Student: How does a small helical protein grip a surface where greasy side chains sit among charged groups and bare backbone? My target is the chromosome partitioning protein ParB from a Planctomycetota bacterium, possibly just one domain of it.

Target: MIEGHVFTAVRRDQRLIWKVSRLWELAKDLKPVEISLFEYLNYLDNNFWFIGDEKPTTRNVATHCRKIVAADLRYPILLSAEGDLMDGMHRLAKAWMNNDKTVRTVRFPKTPTPDLVEDLPNR

Starting 65-residue minibinder: NIEEEVQEYLKSKEFRKFLMKFAKEQYKIIKKSNPGLLEFLKTEEGSKKFNKFAFENFMAEKAKQ

Tutor: It has to cover the greasy parts while giving any buried polar group a partner. Here the target offers a helix bearing Phe38 and Glu39, a strand with Ile35 and Ser36, and a loop with Asn99 and Lys101. Every structure and binding outcome we discuss is computed, not measured.

Student: The binder's Gln26, in helix 2, hydrogen-bonds to the target's Ser36 and the backbone of its Lys101. In what direction, if any, would asparagine in its place move binding?

Tutor: Sharply downward, by prediction. Asparagine keeps the bond to Ser36 but loses the one to Lys101, the binder shifts, and its Asn34 leaves the target's Glu39. The shorter amide probably cannot bridge strand and loop.

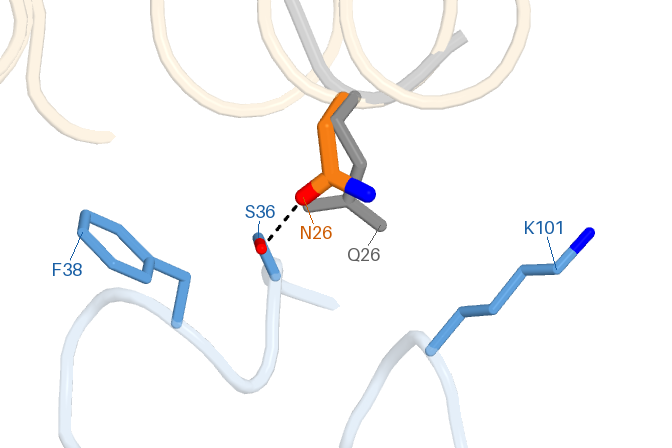
Asparagine in place of Gln26 near the target's Ser36, Phe38 and Lys101, with the old side chain gray, the new one orange and target residues blue. Here and below, any dashes link polar atoms that lie close in one sampled model; the text counts only contacts that most of the models share.

Student: In helix 4, the binder's Lys49 and Phe50 both rest against the target's Phe38. Tighter or looser with proline in place of Lys49 and leucine in place of Phe50?

Tutor: Much looser, the model says, and it finds no reliable way to seat this mutant. Proline may disrupt the helix and leucine may cover Phe38 less well, but we cannot separate their effects.

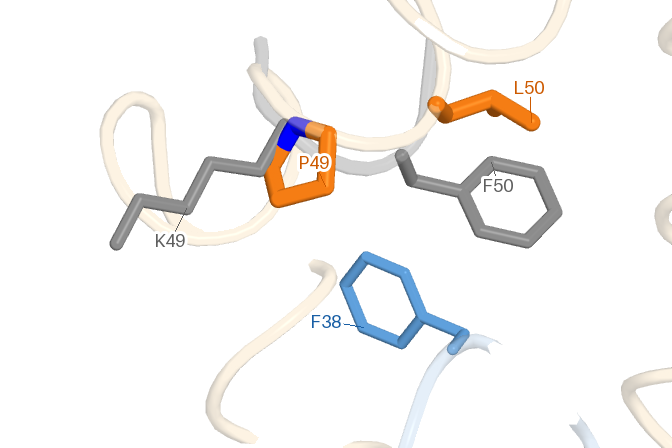
Proline in place of Lys49 and leucine in place of Phe50, overlaid on the earlier pose beside the target's Phe38.

Student: If we swap in serine for the binder's Gln26, with its bonds to Ser36 and Lys101, does the binder hold on any differently?

Tutor: Yes, it is predicted to lose a great deal of hold. Serine makes no lasting contact with the target. Its hydroxyl can form hydrogen bonds, but presumably lies too far from these partners.

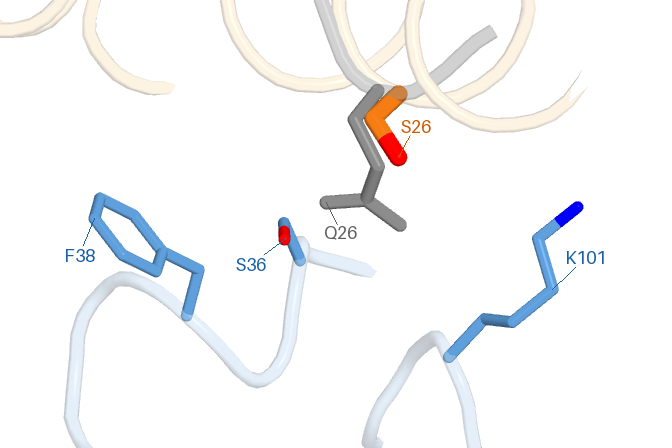
Serine in place of Gln26, with the target's Ser36, Phe38 and Lys101.

Student: The binder's Asn57, in helix 4, only grazes the target's Asn99, Asp100 and Lys101. Which way would isoleucine there move binding?

Tutor: Upward, in the prediction. Isoleucine nestles against Asn99 and Lys101, and the binder's Glu61 gains a salt bridge to Lys101. Lysine has a hydrocarbon stem beneath its charge, which likely suits a nonpolar neighbor. This mutant becomes the running best.

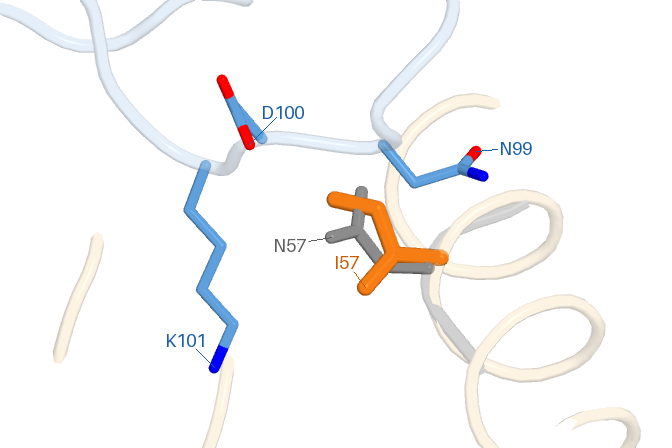
Isoleucine in place of Asn57, with the target's Asn99, Asp100 and Lys101.

Student: One turn along, the binder's Ala60 lies against the target's Asn99. Tighter or looser with glycine in its place?

Tutor: Far looser, as modelled. Glycine hardly reaches Asn99, and the binder loses both Glu61's salt bridge and Asn34's hydrogen bond to Glu39. Alanine's methyl group probably provides a snug fit and steadies the helix.

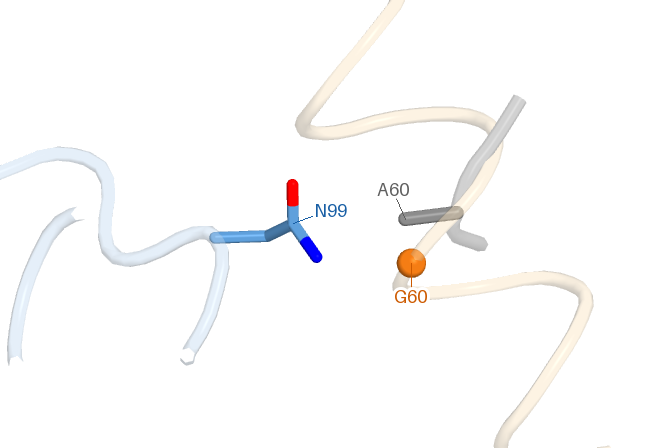
Glycine in place of Ala60, beside the target's Asn99.

Student: The binder's Gln7, in helix 1, has no regular contact with the target, while its Ile29, in helix 2, meets Ile35 and Ser36. With glutamate in place of Gln7 and leucine in place of Ile29, does it hold on differently?

Tutor: Yes, it is expected to hold on better. Glu7 stays clear of the target, Leu29 rests on Ser36 alone, and the binder's Asn34 loses its bond to Glu39. Those contacts do not explain the gain, and neither change can take the credit alone. Both join Ile57 in the running best.

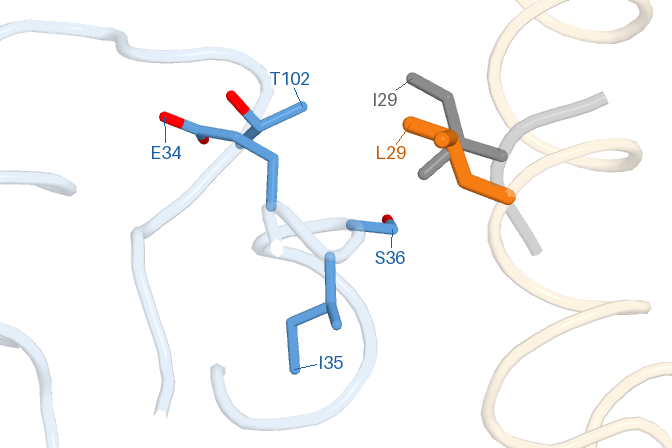
Leucine in place of Ile29, with the target's Glu34, Ile35, Ser36 and Thr102.

Student: The binder's Phe22, in helix 2, leans on the target's Lys101. In what direction would valine in its place move binding?

Tutor: Steeply downward, by computation, with no trustworthy arrangement of the complex. The broad ring may be needed to cover the lysine's stem or to support the binder's own fold, and valine is much smaller.

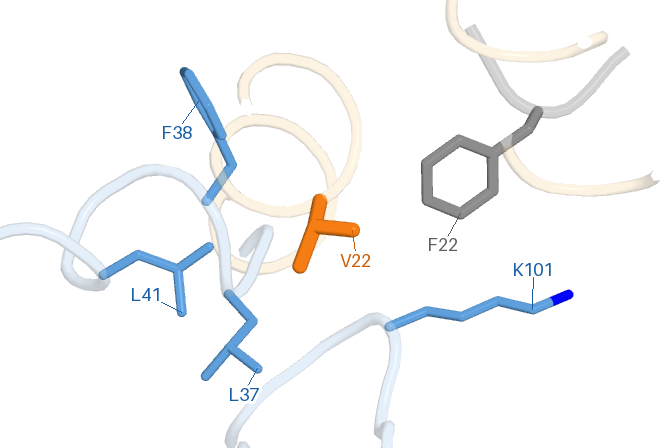
Valine in place of Phe22, overlaid on the earlier pose with the target's Leu37, Phe38, Leu41 and Lys101.

Student: Tighter or looser with aspartate in place of the binder's Gln26, which links Ser36 to the Lys101 backbone?

Tutor: Much looser is the prediction, and the mutant cannot be placed with confidence. Aspartate is short and lacks the amide's hydrogen bond donor. A lysine nearby apparently does not make up for that.

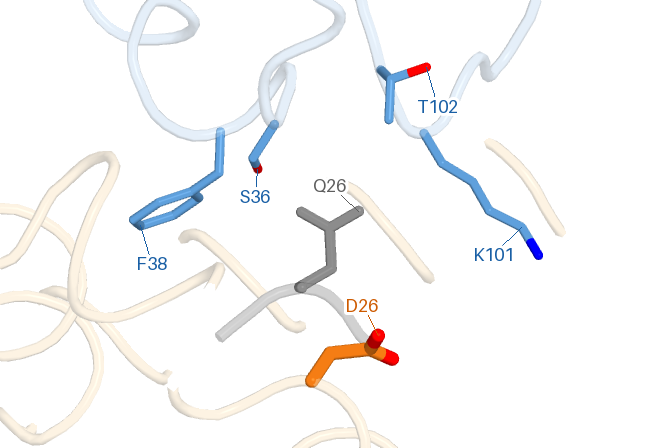
Aspartate in place of Gln26, overlaid on the earlier pose with the target's Ser36, Phe38, Lys101 and Thr102.

Student: If arginine replaces the binder's Ala60, against the target's Asn99, is the hold any different?

Tutor: Yes, the modelled hold weakens, though less than with glycine. Arginine touches Asn98 and Asn99 and hydrogen-bonds to the backbone of Asn98, so added contacts need not help. Pinning down a long, charged side chain may cost more than it returns where a methyl group already fits.

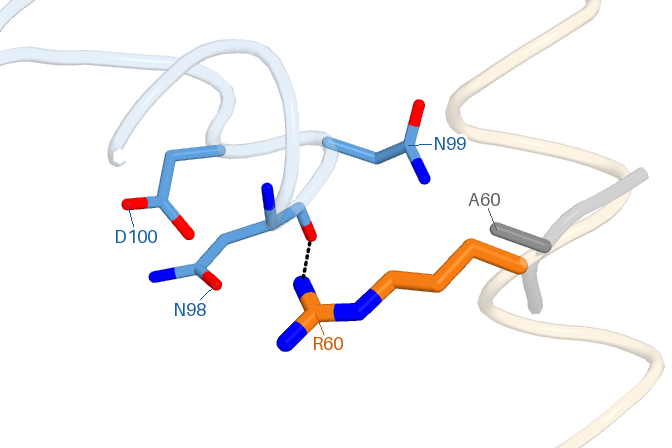
Arginine in place of Ala60, with the target's Asn98, Asn99 and Asp100.

Student: The binder's Ile57 sits against the target's Asn99 and Lys101. Where would valine in its place move binding?

Tutor: Predicted binding stays about where it is. Valine gives up Asn99 but keeps Lys101, suggesting that nonpolar contact with the lysine matters more. The running best keeps isoleucine.

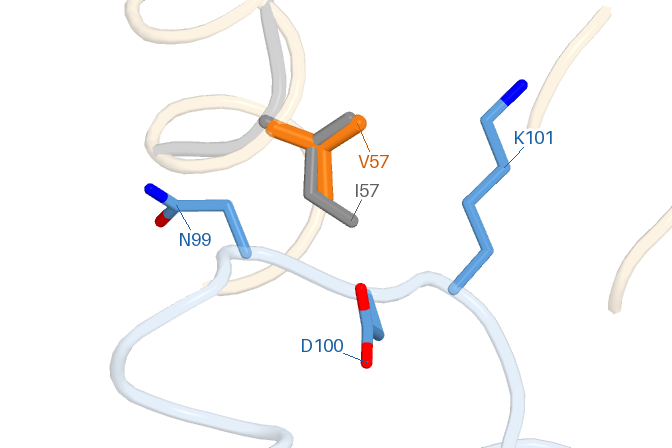
Valine in place of Ile57, with the target's Asn99, Asp100 and Lys101.

Student: The binder's Asn34, in the loop after helix 2, now just brushes the target's Glu39. Tighter or looser with methionine there?

Tutor: Far looser, according to the model. Methionine lies against Glu39 and Tyr40, but the binder's Gln26 loses the Lys101 backbone and its Ile57 leaves Asn99. Accommodating the longer side chain may pull the binder away from that target loop.

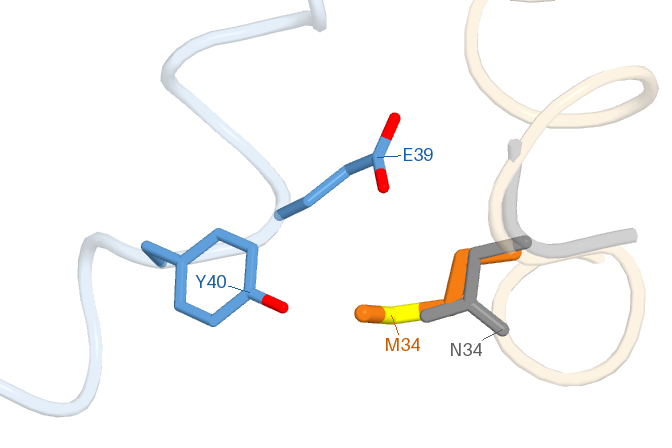
Methionine in place of Asn34, with the target's Glu39 and Tyr40.

Student: And with tyrosine in place of that same Asn34, at the edge of Glu39, does the binder hold on differently?

Tutor: Yes, it is predicted to lose hold, though less severely than with methionine. Tyrosine does settle against Glu39, but a bulky, largely nonpolar group is probably a poor neighbor for a carboxylate. Asparagine may also shape the binder's loop better than either replacement.

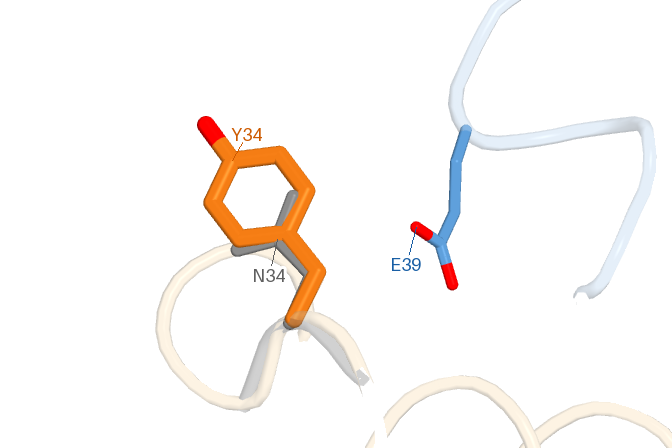
Tyrosine in place of Asn34, beside the target's Glu39.

Student: The binder's Leu29 rests on the target's Ser36, and its Phe40, in helix 3, only skims Phe38. Which way does binding go with histidine in place of Leu29 and valine in place of Phe40?

Tutor: A long way down, in the prediction. Histidine contacts Ser36 and Thr102, while valine has no persistent target contact. A polar ring may suit position 29 poorly, or losing phenylalanine may loosen the binder's core; this mutant cannot tell us which.

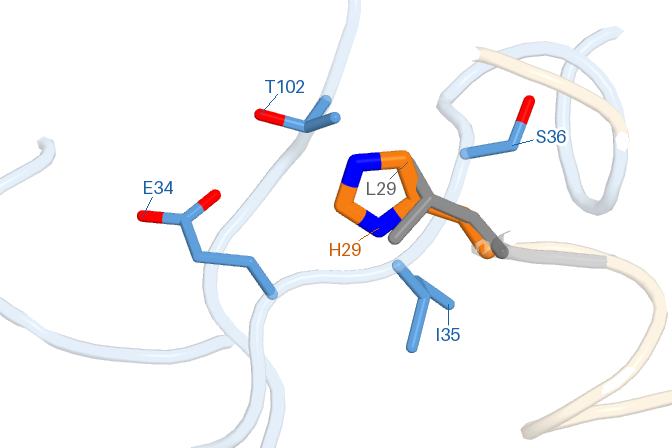
Histidine in place of Leu29, with the target's Glu34, Ile35, Ser36 and Thr102.

Student: The binder's Leu41, in helix 3, presses on the target's Phe38, and its Glu61 pairs with Lys101. Tighter or looser with isoleucine in place of Leu41 and methionine in place of Glu61?

Tutor: Neither, really, as computed. Isoleucine still meets Phe38, while methionine has no stable target contact. The salt bridge seems dispensable, unless the two changes offset each other. Neither is carried forward.

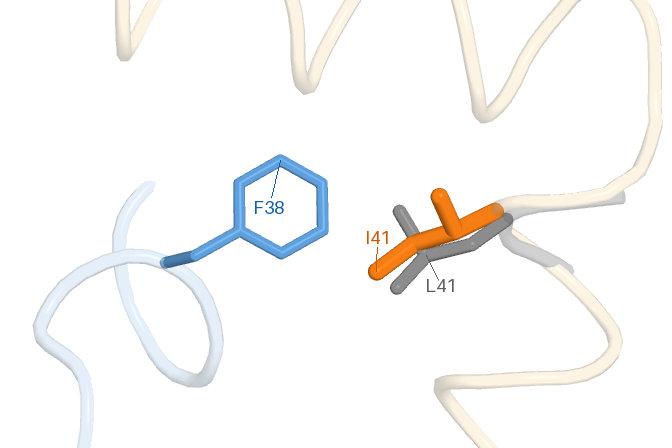
Isoleucine in place of Leu41, beside the target's Phe38.

Student: If glutamate replaces the binder's Gln26, the partner of Ser36 and the Lys101 backbone, does the hold change?

Tutor: Yes, the predicted hold falls drastically, and no dependable pose emerges. Glutamate matches glutamine's length, so reach is not enough. Together with asparagine, serine and aspartate, it suggests that this spot needs both the length and a neutral amide, which can donate a hydrogen bond to a backbone carbonyl.

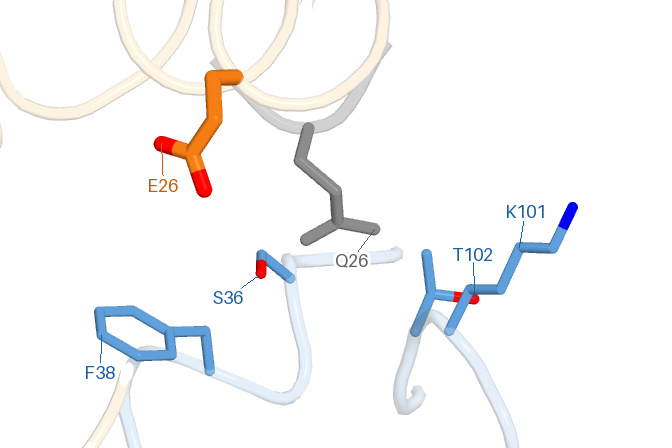
Glutamate in place of Gln26, overlaid on the earlier pose with the target's Ser36, Phe38, Lys101 and Thr102.

Student: The binder's Ile30, in helix 2, lies against the target's Ser36, and its Phe40 lightly touches Phe38. In what direction would proline in place of Ile30 and tryptophan in place of Phe40 move binding?

Tutor: Strongly downward, the model says, leaving the binder's position uncertain. Proline could distort the helix carrying Gln26, and tryptophan could crowd its neighbors. Either or both might be responsible.

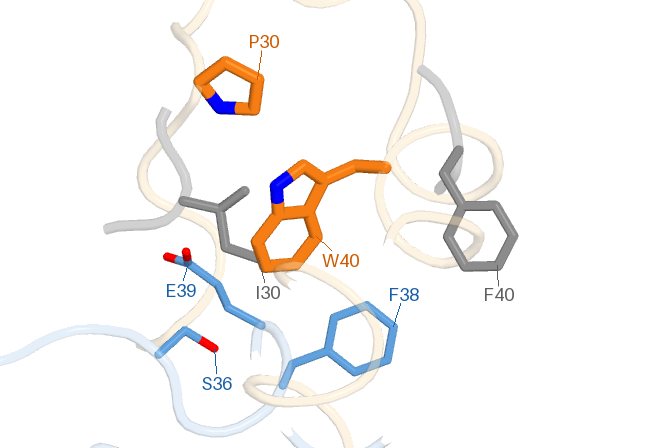
Proline in place of Ile30 and tryptophan in place of Phe40, overlaid on the earlier pose with the target's Ser36, Phe38 and Glu39.

Student: The binder's Glu25, in helix 2, now scarcely meets the target's Lys101, and its Leu29 sits on Ser36. Tighter or looser with glutamine in place of Glu25 and lysine in place of Leu29?

Tutor: Much looser, by prediction. Gln25 makes no steady contact, Lys29 lies against Thr102 instead of Ser36, and Gln26 loses its bond to the Lys101 backbone. Making this face more positive near the target's lysine may be unfavorable, though we cannot blame either change alone.

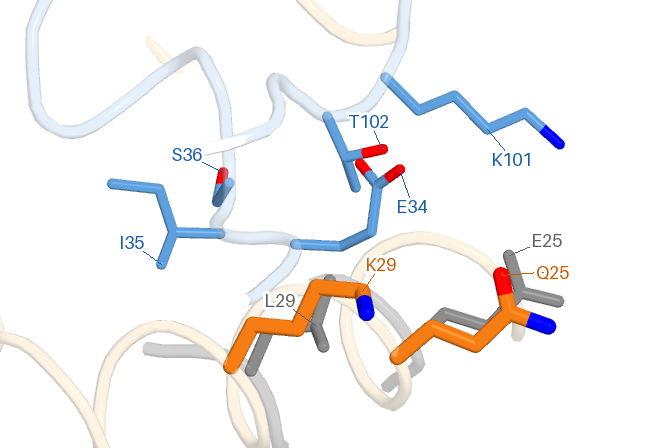
Glutamine in place of Glu25 and lysine in place of Leu29, with the target's Glu34, Ile35, Ser36, Lys101 and Thr102.

Student: Which design is best overall?

Tutor: The one with glutamate in place of Gln7, leucine in place of Ile29 and isoleucine in place of Asn57. It is predicted to bind far better than the start, with a confidently modelled interface.

Its sequence: NIEEEVEEYLKSKEFRKFLMKFAKEQYKLIKKSNPGLLEFLKTEEGSKKFNKFAFEIFMAEKAKQ

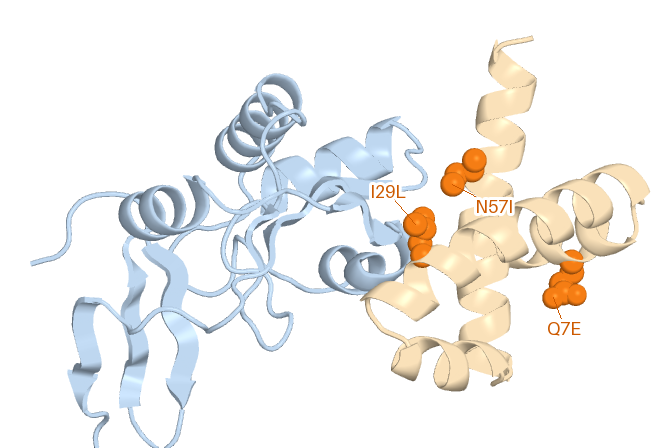
The final complex, with the target pale blue, the binder pale orange and the side chains that differ from the start as orange spheres.

Student: So what does this target want from a binder?

Tutor: The predictions favor glutamine at binder position 26, bridging the target's Ser36 and Lys101 backbone. Around that lysine, they favor phenylalanine at 22 and a branched nonpolar residue, isoleucine or valine, at 57. Alanine suits position 60, against the target's Asn99, and asparagine suits 34.

In the best model, the binder's Leu37, Leu41, Lys49, Phe50 and Phe53 surround the target's Phe38, and its Leu29 and Ile30 cover Ser36. Its Ser33 and Glu56 hydrogen-bond to the target's Glu39 and Trp96. None of those binder residues is changed alone, so their individual worth is less certain.

The predictions argue against shorter or acidic side chains at 26, valine at 22, bulk at 34, and glycine or arginine at 60. More tentatively, since the evidence comes from paired changes, they discourage histidine or lysine at 29 and proline in the helices that face the target.